Reading a Helical Binder's Interface, One Substitution at a Time

A lone tryptophan sits on a strand at the edge of this site, a broad aromatic surface with acidic residues close by. The rest of the site is mostly helical, with leucines set among charged side chains. The target is a DUF2314 domain-containing protein from Hymenobacter, and the binder is a minibinder of 83 residues. All structures here are modelled, and every stated effect on binding rests on a computed interface score, not an experiment.

Target sequence: MRYCLCLLLAAFLATPVLGQQPVPASIAALVGQLEQNADEKLPEAPLKEARRTFAQTRQRYSRGLPPGSQLYLTAQILNEAAVPEPVVVRVASWEAGRVVGHIVRLHSDGTSVAAAPAEFEEAAVLDWALLRPNGSEEGNHLGKFLELEERLAALSDH
Starting binder sequence: QNEKEEMIKFLRKAIELFFQPSRKDNPEVKQEIIKMLKKLMKKLSESGNDEINEDFKEVVELMIEYIKEDEEEEEEEKKEKKQ

Predicted structure:
């Protein structure tokens, strides 16, 4: 239940609805999997498909996404220890090969937080996910692969 | 012989084919994935183990959803090529 945040009618409790939307479930799942498996090598196959489709996605962003759509990029960014870390970024702007946005992090209680701003070159991007307002999703190749693998592992436990 | 292990192996193969980079250049791979999913659904309908069947059914349904999203992305790619 997300309604207790409000007050303040429709979007008014903690953040304005119009400018910020909740993190979609598929993105929250991806962030959780990346955090839980931080030492593991990322699977190559979904990343190859993301690279194949990346230029088209960049072009779609530059032409303007439909209202209410959101773009997330998974990128390799140096953390505070100067170690590369894959993070998921909600894109705020993408111009001239540079991406600006906010790192998506999950709290231990399952809530999402707009983390520190991030800025990186598009060469650091590993995957993309386009979320439409109706809930449909394009891309998210890494997230789809990891979700299927997690469910397959759960089948083996039974 | 464990039927559960065989179904997991079957699903793993279907997932491997779906993420194969050359899939979009070879429509036979997509048809093979669909054929594999249909065989699995038939096998699940013949099994009497409801708990295991529901878990496998959820994975099959998720793959079908991803296939549909992939088809929508392919249609967007065709539109980009027409410019």
């Amino acid at each position: 239940m997300r309604y207790c945040l409000c007050l303040l009618l429709a979007a008014f409790l903690a953040t304005p609805v119009l400018g910020q939307q909740p993190v979609p479930a598929s993105i929250a799942a991806l962030v959780g999997q990346l955090e839980q498996n931080a030492d593991e090598k990322l699977p190559e196959a979904p990343l190859k498909e993301a690279r194949r489709t990346f230029a088209q996605t960049r072009q779609r962003y530059s032409r303007g996404l439909p209202p209410g759509s959101q773009l997330y990029l998974t990128a390799q960014i140096l953390n505070e220890a100067a170690v590369p870390e894959p993070v998921v970024v909600r894109v705020a702007s993408w111009e001239a090969g540079r991406v600006v946005g906010h790192i998506v992090r999950l709290h231990s209680d399952g809530t999402s937080v707009a983390a520190a701003p991030a800025e990186f070159e598009e060469a650091a991007v590993l995957d993309w996910a386009l979320l439409r307002p109706n809930g449909s999703e394009e891309g998210n190749h890494l997230g789809k692969f990891l979700e299927l693998e997690e469910r397959l592992a759960a089948l083996s436990d039974h | 012989q464990n039927e559960k292990e065989e179904m997991i192996k079957f699903l793993r193969k279907a997932i491997e084919l779906f993420f194969q980079p050359s899939r979009k250049d070879n429509p036979e791979v997509k048809q093979e994935i669909i054929k594999m999913l249909k065989k699995l659904m038939k096998k699940l309908s013949e099994s009497g183990n409801d708990e295991i069947n529901e878990d496998f059914k959820e994975v099959v349904e998720l793959m079908i959803e991803y296939i549909k999203e992939d088809e929508e992305e392919e249609e967007e790619e065709k539109k980009e090529k027409k410019q």

The tryptophan is W128. Near it lie E137, E138 and G139. The target's helical residues include L148, L152 and L155, along with the charged E49, R52, K144 and R151. The binder meets them mainly with helix 1 (K4 to F19) and helix 4 (D55 to E80), while helix 2 adds P21 and K24. In each round, substitutions are made in the parent sequence, the best design so far. Try to answer each question before reading on.

True or false: the F19W/V59T variant would outperform the parent sequence in binding the target.

Prediction: True, it would outperform it, and both substitutions carry forward. On helix 1, F19 packs against the target's P46, K144, F145 and L148. W19 keeps these and adds A45, E49 and a hydrogen bond to H141. On helix 4, T59 still rests on R151, as V59 did. The larger aromatic surface may help, but the two changes are not separated.

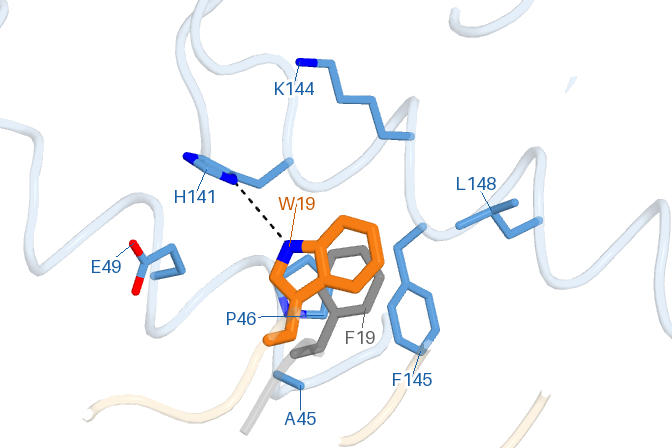
Close-up of F19W with target residues A45, P46, E49, H141, K144, F145 and L148; the old side chain is gray, the new one orange and the target blue. These views use one predicted model apiece and draw its polar contacts as dashes; a bond that most other predictions lack is treated as absent in the text.

Does L62F/E74T impair binding of this binder to the target?

Prediction: Yes, binding is strongly impaired, and the parent sequence stays. Both positions are on helix 4. L62 packs on the target's E147, L148 and R151; F62 gives up R151 and takes on K144. Nearby, W19 loses K144 and Y66 loses L148. Position 74 has no steady contact either way. The bulkier ring may disturb its neighbours, though this pair cannot prove it.

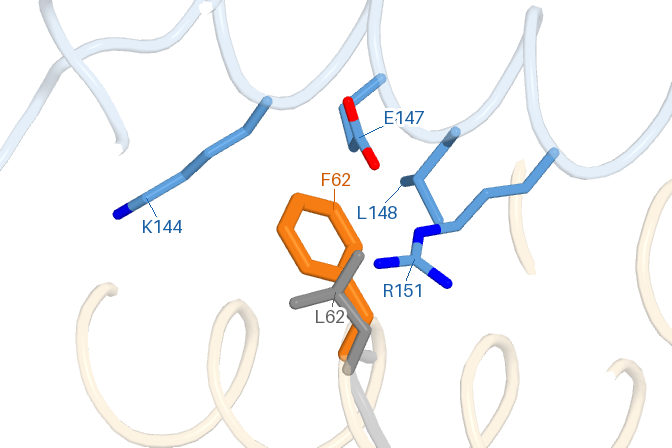
Close-up of L62F with target residues K144, E147, L148 and R151.

Report the expected binding outcome of W19F/E73Q/E77M relative to the parent sequence.

Prediction: Likely improved, and all three substitutions carry forward. F19 returns to helix 1, keeping K144, F145 and L148 but losing the hydrogen bond to H141. On helix 4, E73 touches W128 but sits near the like-charged E138; Q73 keeps both contacts and hydrogen-bonds to the backbone of G139. E77 only grazes Q56, whereas M77 packs on T53 and Q56. Less negative charge near E138 is a plausible reason, but the credit is shared.

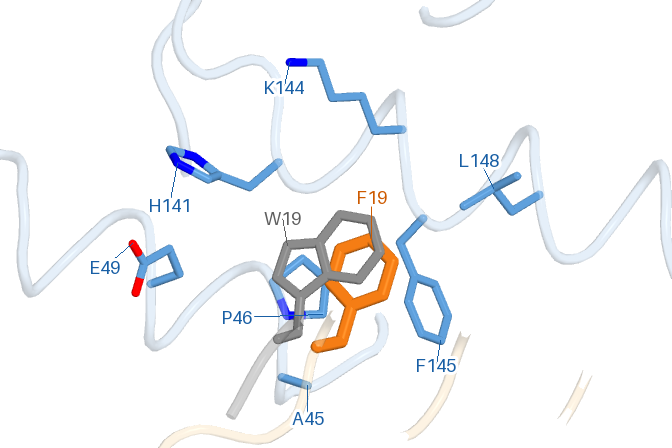
Close-up of W19F with target residues A45, P46, E49, H141, K144, F145 and L148.

Is the binding of the binder to the target lower or higher after E72Y?

Prediction: Neither; it is essentially the same, and E72 remains. This helix 4 glutamate forms a salt bridge with the target's R132. Y72 replaces it with a hydrogen bond to R132 and packing on R132 and E138. Aromatic contact may roughly repay the lost charge pairing.

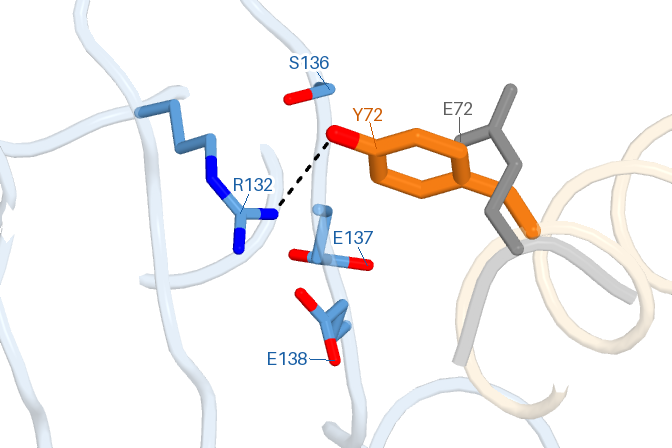
Close-up of E72Y with target residues R132, S136, E137 and E138.

Following E58I/L62I/E69D, how does the binder compare with the parent sequence in its binding to the target?

Prediction: It binds comparably, and none of the three is kept. All are on helix 4. E58 has a salt bridge with the target's R151, which I58 loses. I62 still packs on R151 but leaves E147. D69 keeps the salt bridge to K144, and the unfavourable closeness to E137, that E69 had. The acidic charge at 69 is preserved, which may help to hold the result level.

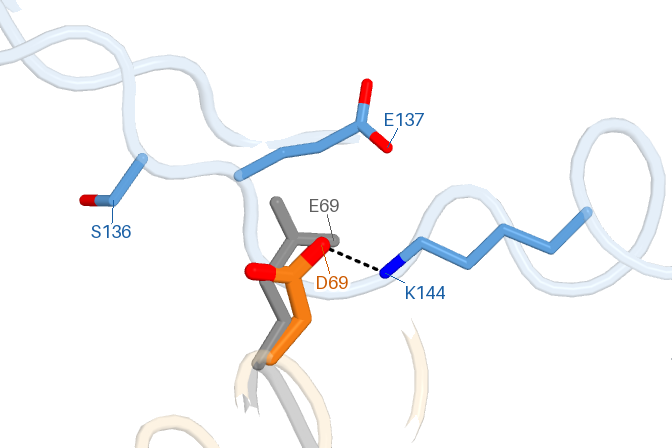
Close-up of E69D with target residues S136, E137 and K144.

Categorise F19N: affinity-enhancing, affinity-reducing, or affinity-neutral.

Prediction: Affinity-reducing, so F19 stays. The phenylalanine on helix 1 packs on the target's K144, F145 and L148. N19 reaches only F145. A small polar side chain probably cannot replace the greasy surface of the ring here.

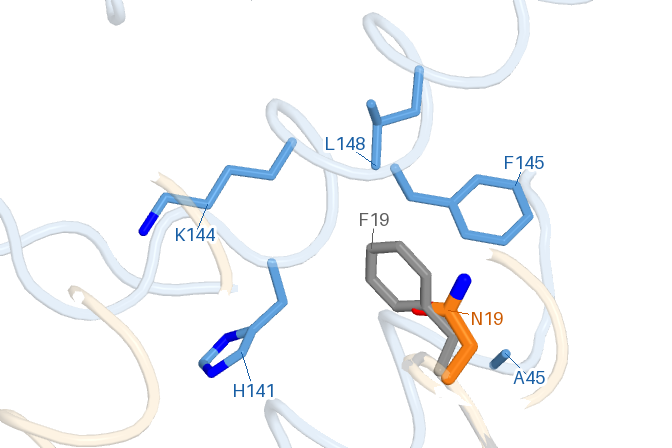
Close-up of F19N with target residues A45, H141, K144, F145 and L148.

True or false: the F19Y/Q73D/K81D variant would outperform the parent sequence in binding the target.

Prediction: False, it would underperform, and the parent sequence stands. On helix 1, Y19 holds F145 and gains A45 and P46, but loses K144 and L148. On helix 4, D73 keeps its hydrogen bond to the backbone of G139, yet leaves W128 and brings a negative charge back beside E138. D81 swaps K81's packing on Q56 for a hydrogen bond. The restored repulsion may contribute, but the three effects are not separated.

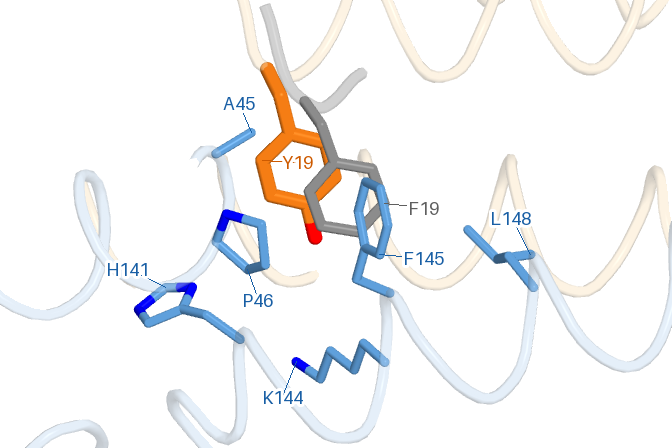
Close-up of F19Y with target residues A45, P46, H141, K144, F145 and L148.

Does D55E/M77E impair binding of this binder to the target?

Prediction: No; binding is left intact, though not improved, so D55 and M77 remain. Both lie on helix 4. Position 55 makes only slight contact with the target's L155 and H158 in either form. M77 packs on T53 and Q56, and its backbone hydrogen-bonds to Q56. E77 keeps only the Q56 packing but forms a salt bridge with R52, while the binder's E74 loses its own. One kind of contact may simply pay for the other.

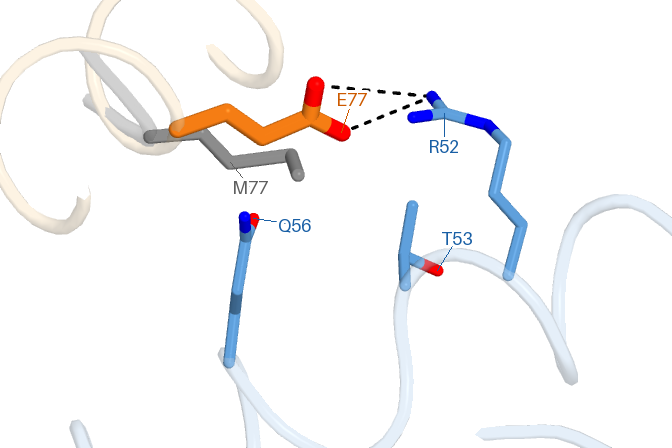
Close-up of M77E with target residues R52, T53 and Q56.

Report the expected binding outcome of R12F relative to the parent sequence.

Prediction: Likely much impaired, so R12 stays. This helix 1 arginine packs on the target's L152, and F12 does too. Elsewhere, the binder's E72 loses its salt bridge with R132 and E69 no longer packs on E137. These shifts are modest, and the contacts do not explain so large a drop.

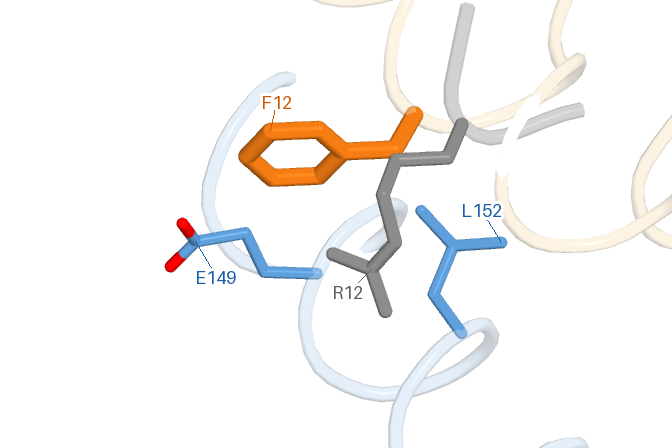
Close-up of R12F with target residues E149 and L152.

Is the binding of the binder to the target lower or higher after F56K/K81E?

Prediction: Lower, so neither substitution is kept. On helix 4, F56 packs on the target's L155, and K56 still touches it. Further along, K81 packs on Q56, while E81 hydrogen-bonds to it. The binder's T59 also loses R151. Placing a charge against a leucine is a likely cost, but K81E may share the blame.

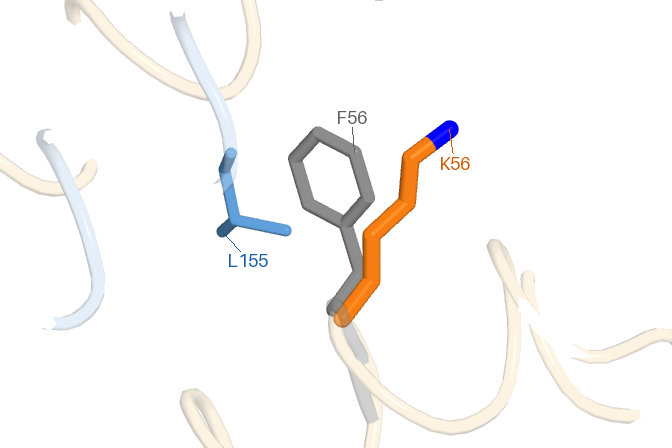
Close-up of F56K with target residue L155.

Following F19L, how does the binder compare with the parent sequence in its binding to the target?

Prediction: It binds far worse, and F19 is retained. From helix 1, the phenylalanine packs on the target's K144, F145 and L148. L19 keeps F145 and picks up A45, but misses the other two. Leucine is greasy too, so being hydrophobic is apparently not enough; the size or aromatic character of the ring seems to matter.

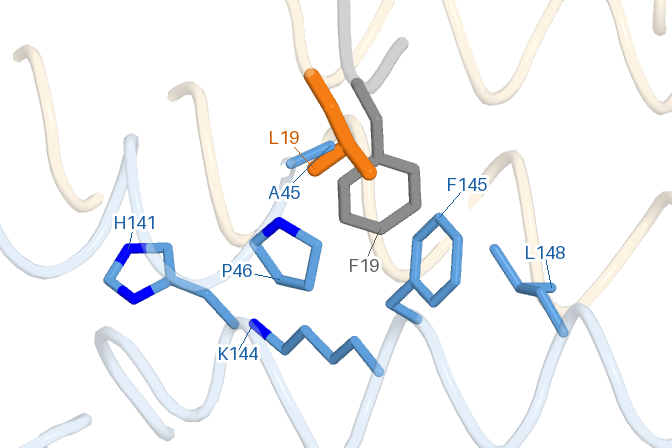
Close-up of F19L with target residues A45, P46, H141, K144, F145 and L148.

Categorise L11V/E69I: affinity-enhancing, affinity-reducing, or affinity-neutral.

Prediction: Affinity-reducing, and strongly so; both original residues stay. On helix 1, V11 still packs on the target's L152, as L11 did. On helix 4, E69 has a salt bridge with K144 despite lying near E137, and I69 has only faint contact with either. Losing the charge that pairs with K144 is a plausible cost, though L11V is not ruled out.

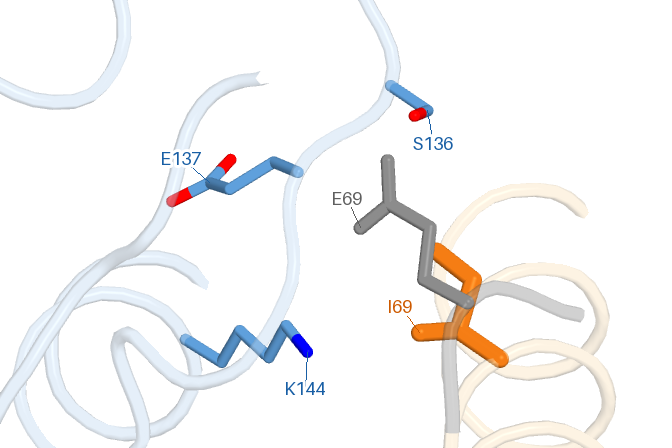
Close-up of E69I with target residues S136, E137 and K144.

True or false: the I52Y variant would outperform the parent sequence in binding the target.

Prediction: True, it would outperform it, and Y52 carries forward. At this helix 4 position, I52 makes only slight contact with the target's H158. Y52 packs on L155 and H158 and hydrogen-bonds to the backbone of L155. The binder's K4 gives up its own hydrogen bond to that backbone, and E58 loses its salt bridge with R151. Tyrosine's mix of aromatic surface and polar group probably suits this spot.

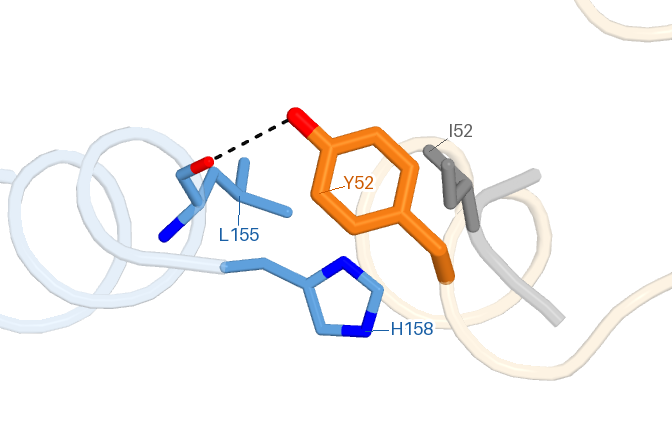
Close-up of I52Y with target residues L155 and H158.

Does L62F impair binding of this binder to the target?

Prediction: Yes, binding is impaired, and L62 stays. This helix 4 leucine packs on the target's R151. F62 leaves R151 for K144, E147 and L148. Meanwhile F19 loses K144 and L148, and Y66 loses L148. The larger ring seems to gain contacts at its neighbours' expense. Tested alone, the substitution is unfavourable in this parent sequence.

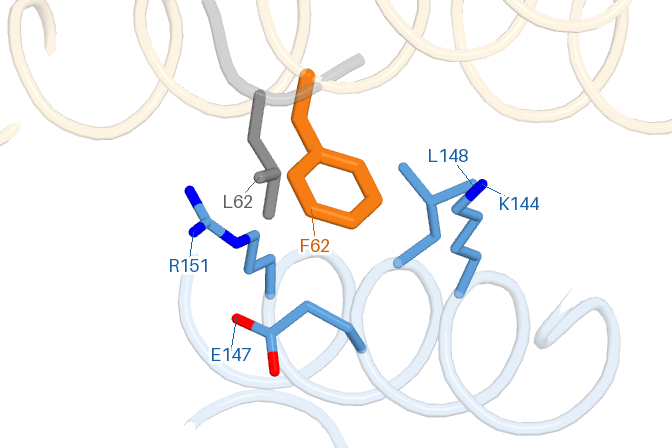
Close-up of L62F with target residues K144, E147, L148 and R151.

Report the expected binding outcome of K13E/R23P/E71I relative to the parent sequence.

Prediction: Likely comparable, so the parent sequence is unchanged. K13 on helix 1, R23 on helix 2 and E71 on helix 4 have no steady contact with the target, and neither do their replacements. The binder's K24 does lose its salt bridge with E49, while P21 gains K48 and M77 gains W128. With no direct contacts at stake, a level result is unsurprising.

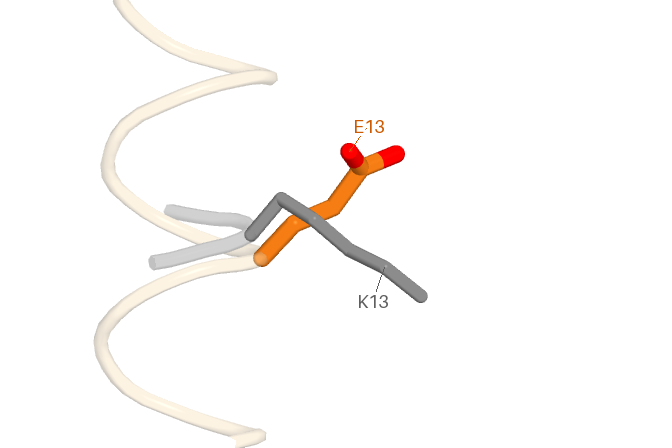
Close-up of K13E, with no target residue close enough to be drawn.

The best design overall is the one reached with I52Y. It differs from the start by I52Y, V59T, E73Q and E77M, with F19 back in its original form, and its predicted binding is far better than the starting design's.

Final binder sequence: QNEKEEMIKFLRKAIELFFQPSRKDNPEVKQEIIKMLKKLMKKLSESGNDEYNEDFKETVELMIEYIKEDEEQEEEMKKEKKQ

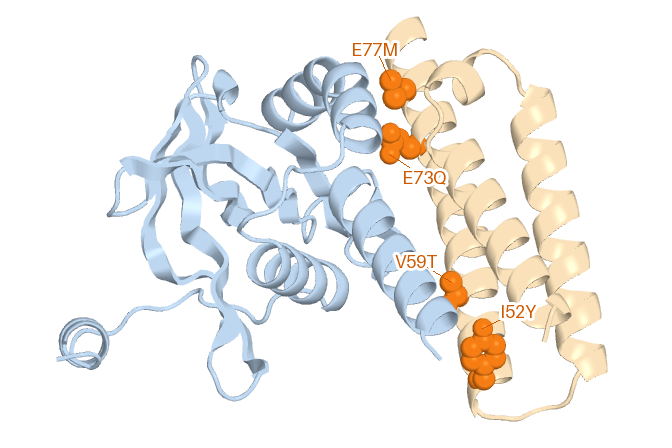
The whole final complex, with the target pale blue, the binder pale orange and the side chains that differ from the start shown as orange spheres.

What does this target want from a binder? The predictions favor a large aromatic at position 19, facing K144, F145 and L148. Asparagine and leucine each fail there alone, and tyrosine fails in company. Tryptophan and phenylalanine both appear in improved designs, so the choice between them stays open. At position 52, tyrosine is favored beside L155 and H158, on the evidence of a single substitution.

Position 62 favors leucine over phenylalanine, whose bulk appears to cost neighbouring contacts; isoleucine may be tolerated. Position 12 favors arginine over phenylalanine, for reasons the contacts leave unclear. Position 56 probably wants an aromatic against L155 rather than a lysine, though that test included a second change.

Charge needs matching to place. An acidic residue at 69 suits K144, and aspartate seems an acceptable stand-in for glutamate, while isoleucine is a risk. Near W128 and E138, position 73 seems better served by neutral, polar glutamine than by an acid, though it was never tested alone. At 77, methionine and glutamate look nearly interchangeable, so the methionine may not explain the gain it arrived with. Threonine at 59 also came with a partner, and its own effect is unknown.

The predictions therefore advise against shrinking the aromatic at 19, crowding position 62, or adding negative charge beside E138. Positions without steady contact, such as 13, 23 and 71, offer little to gain at the interface.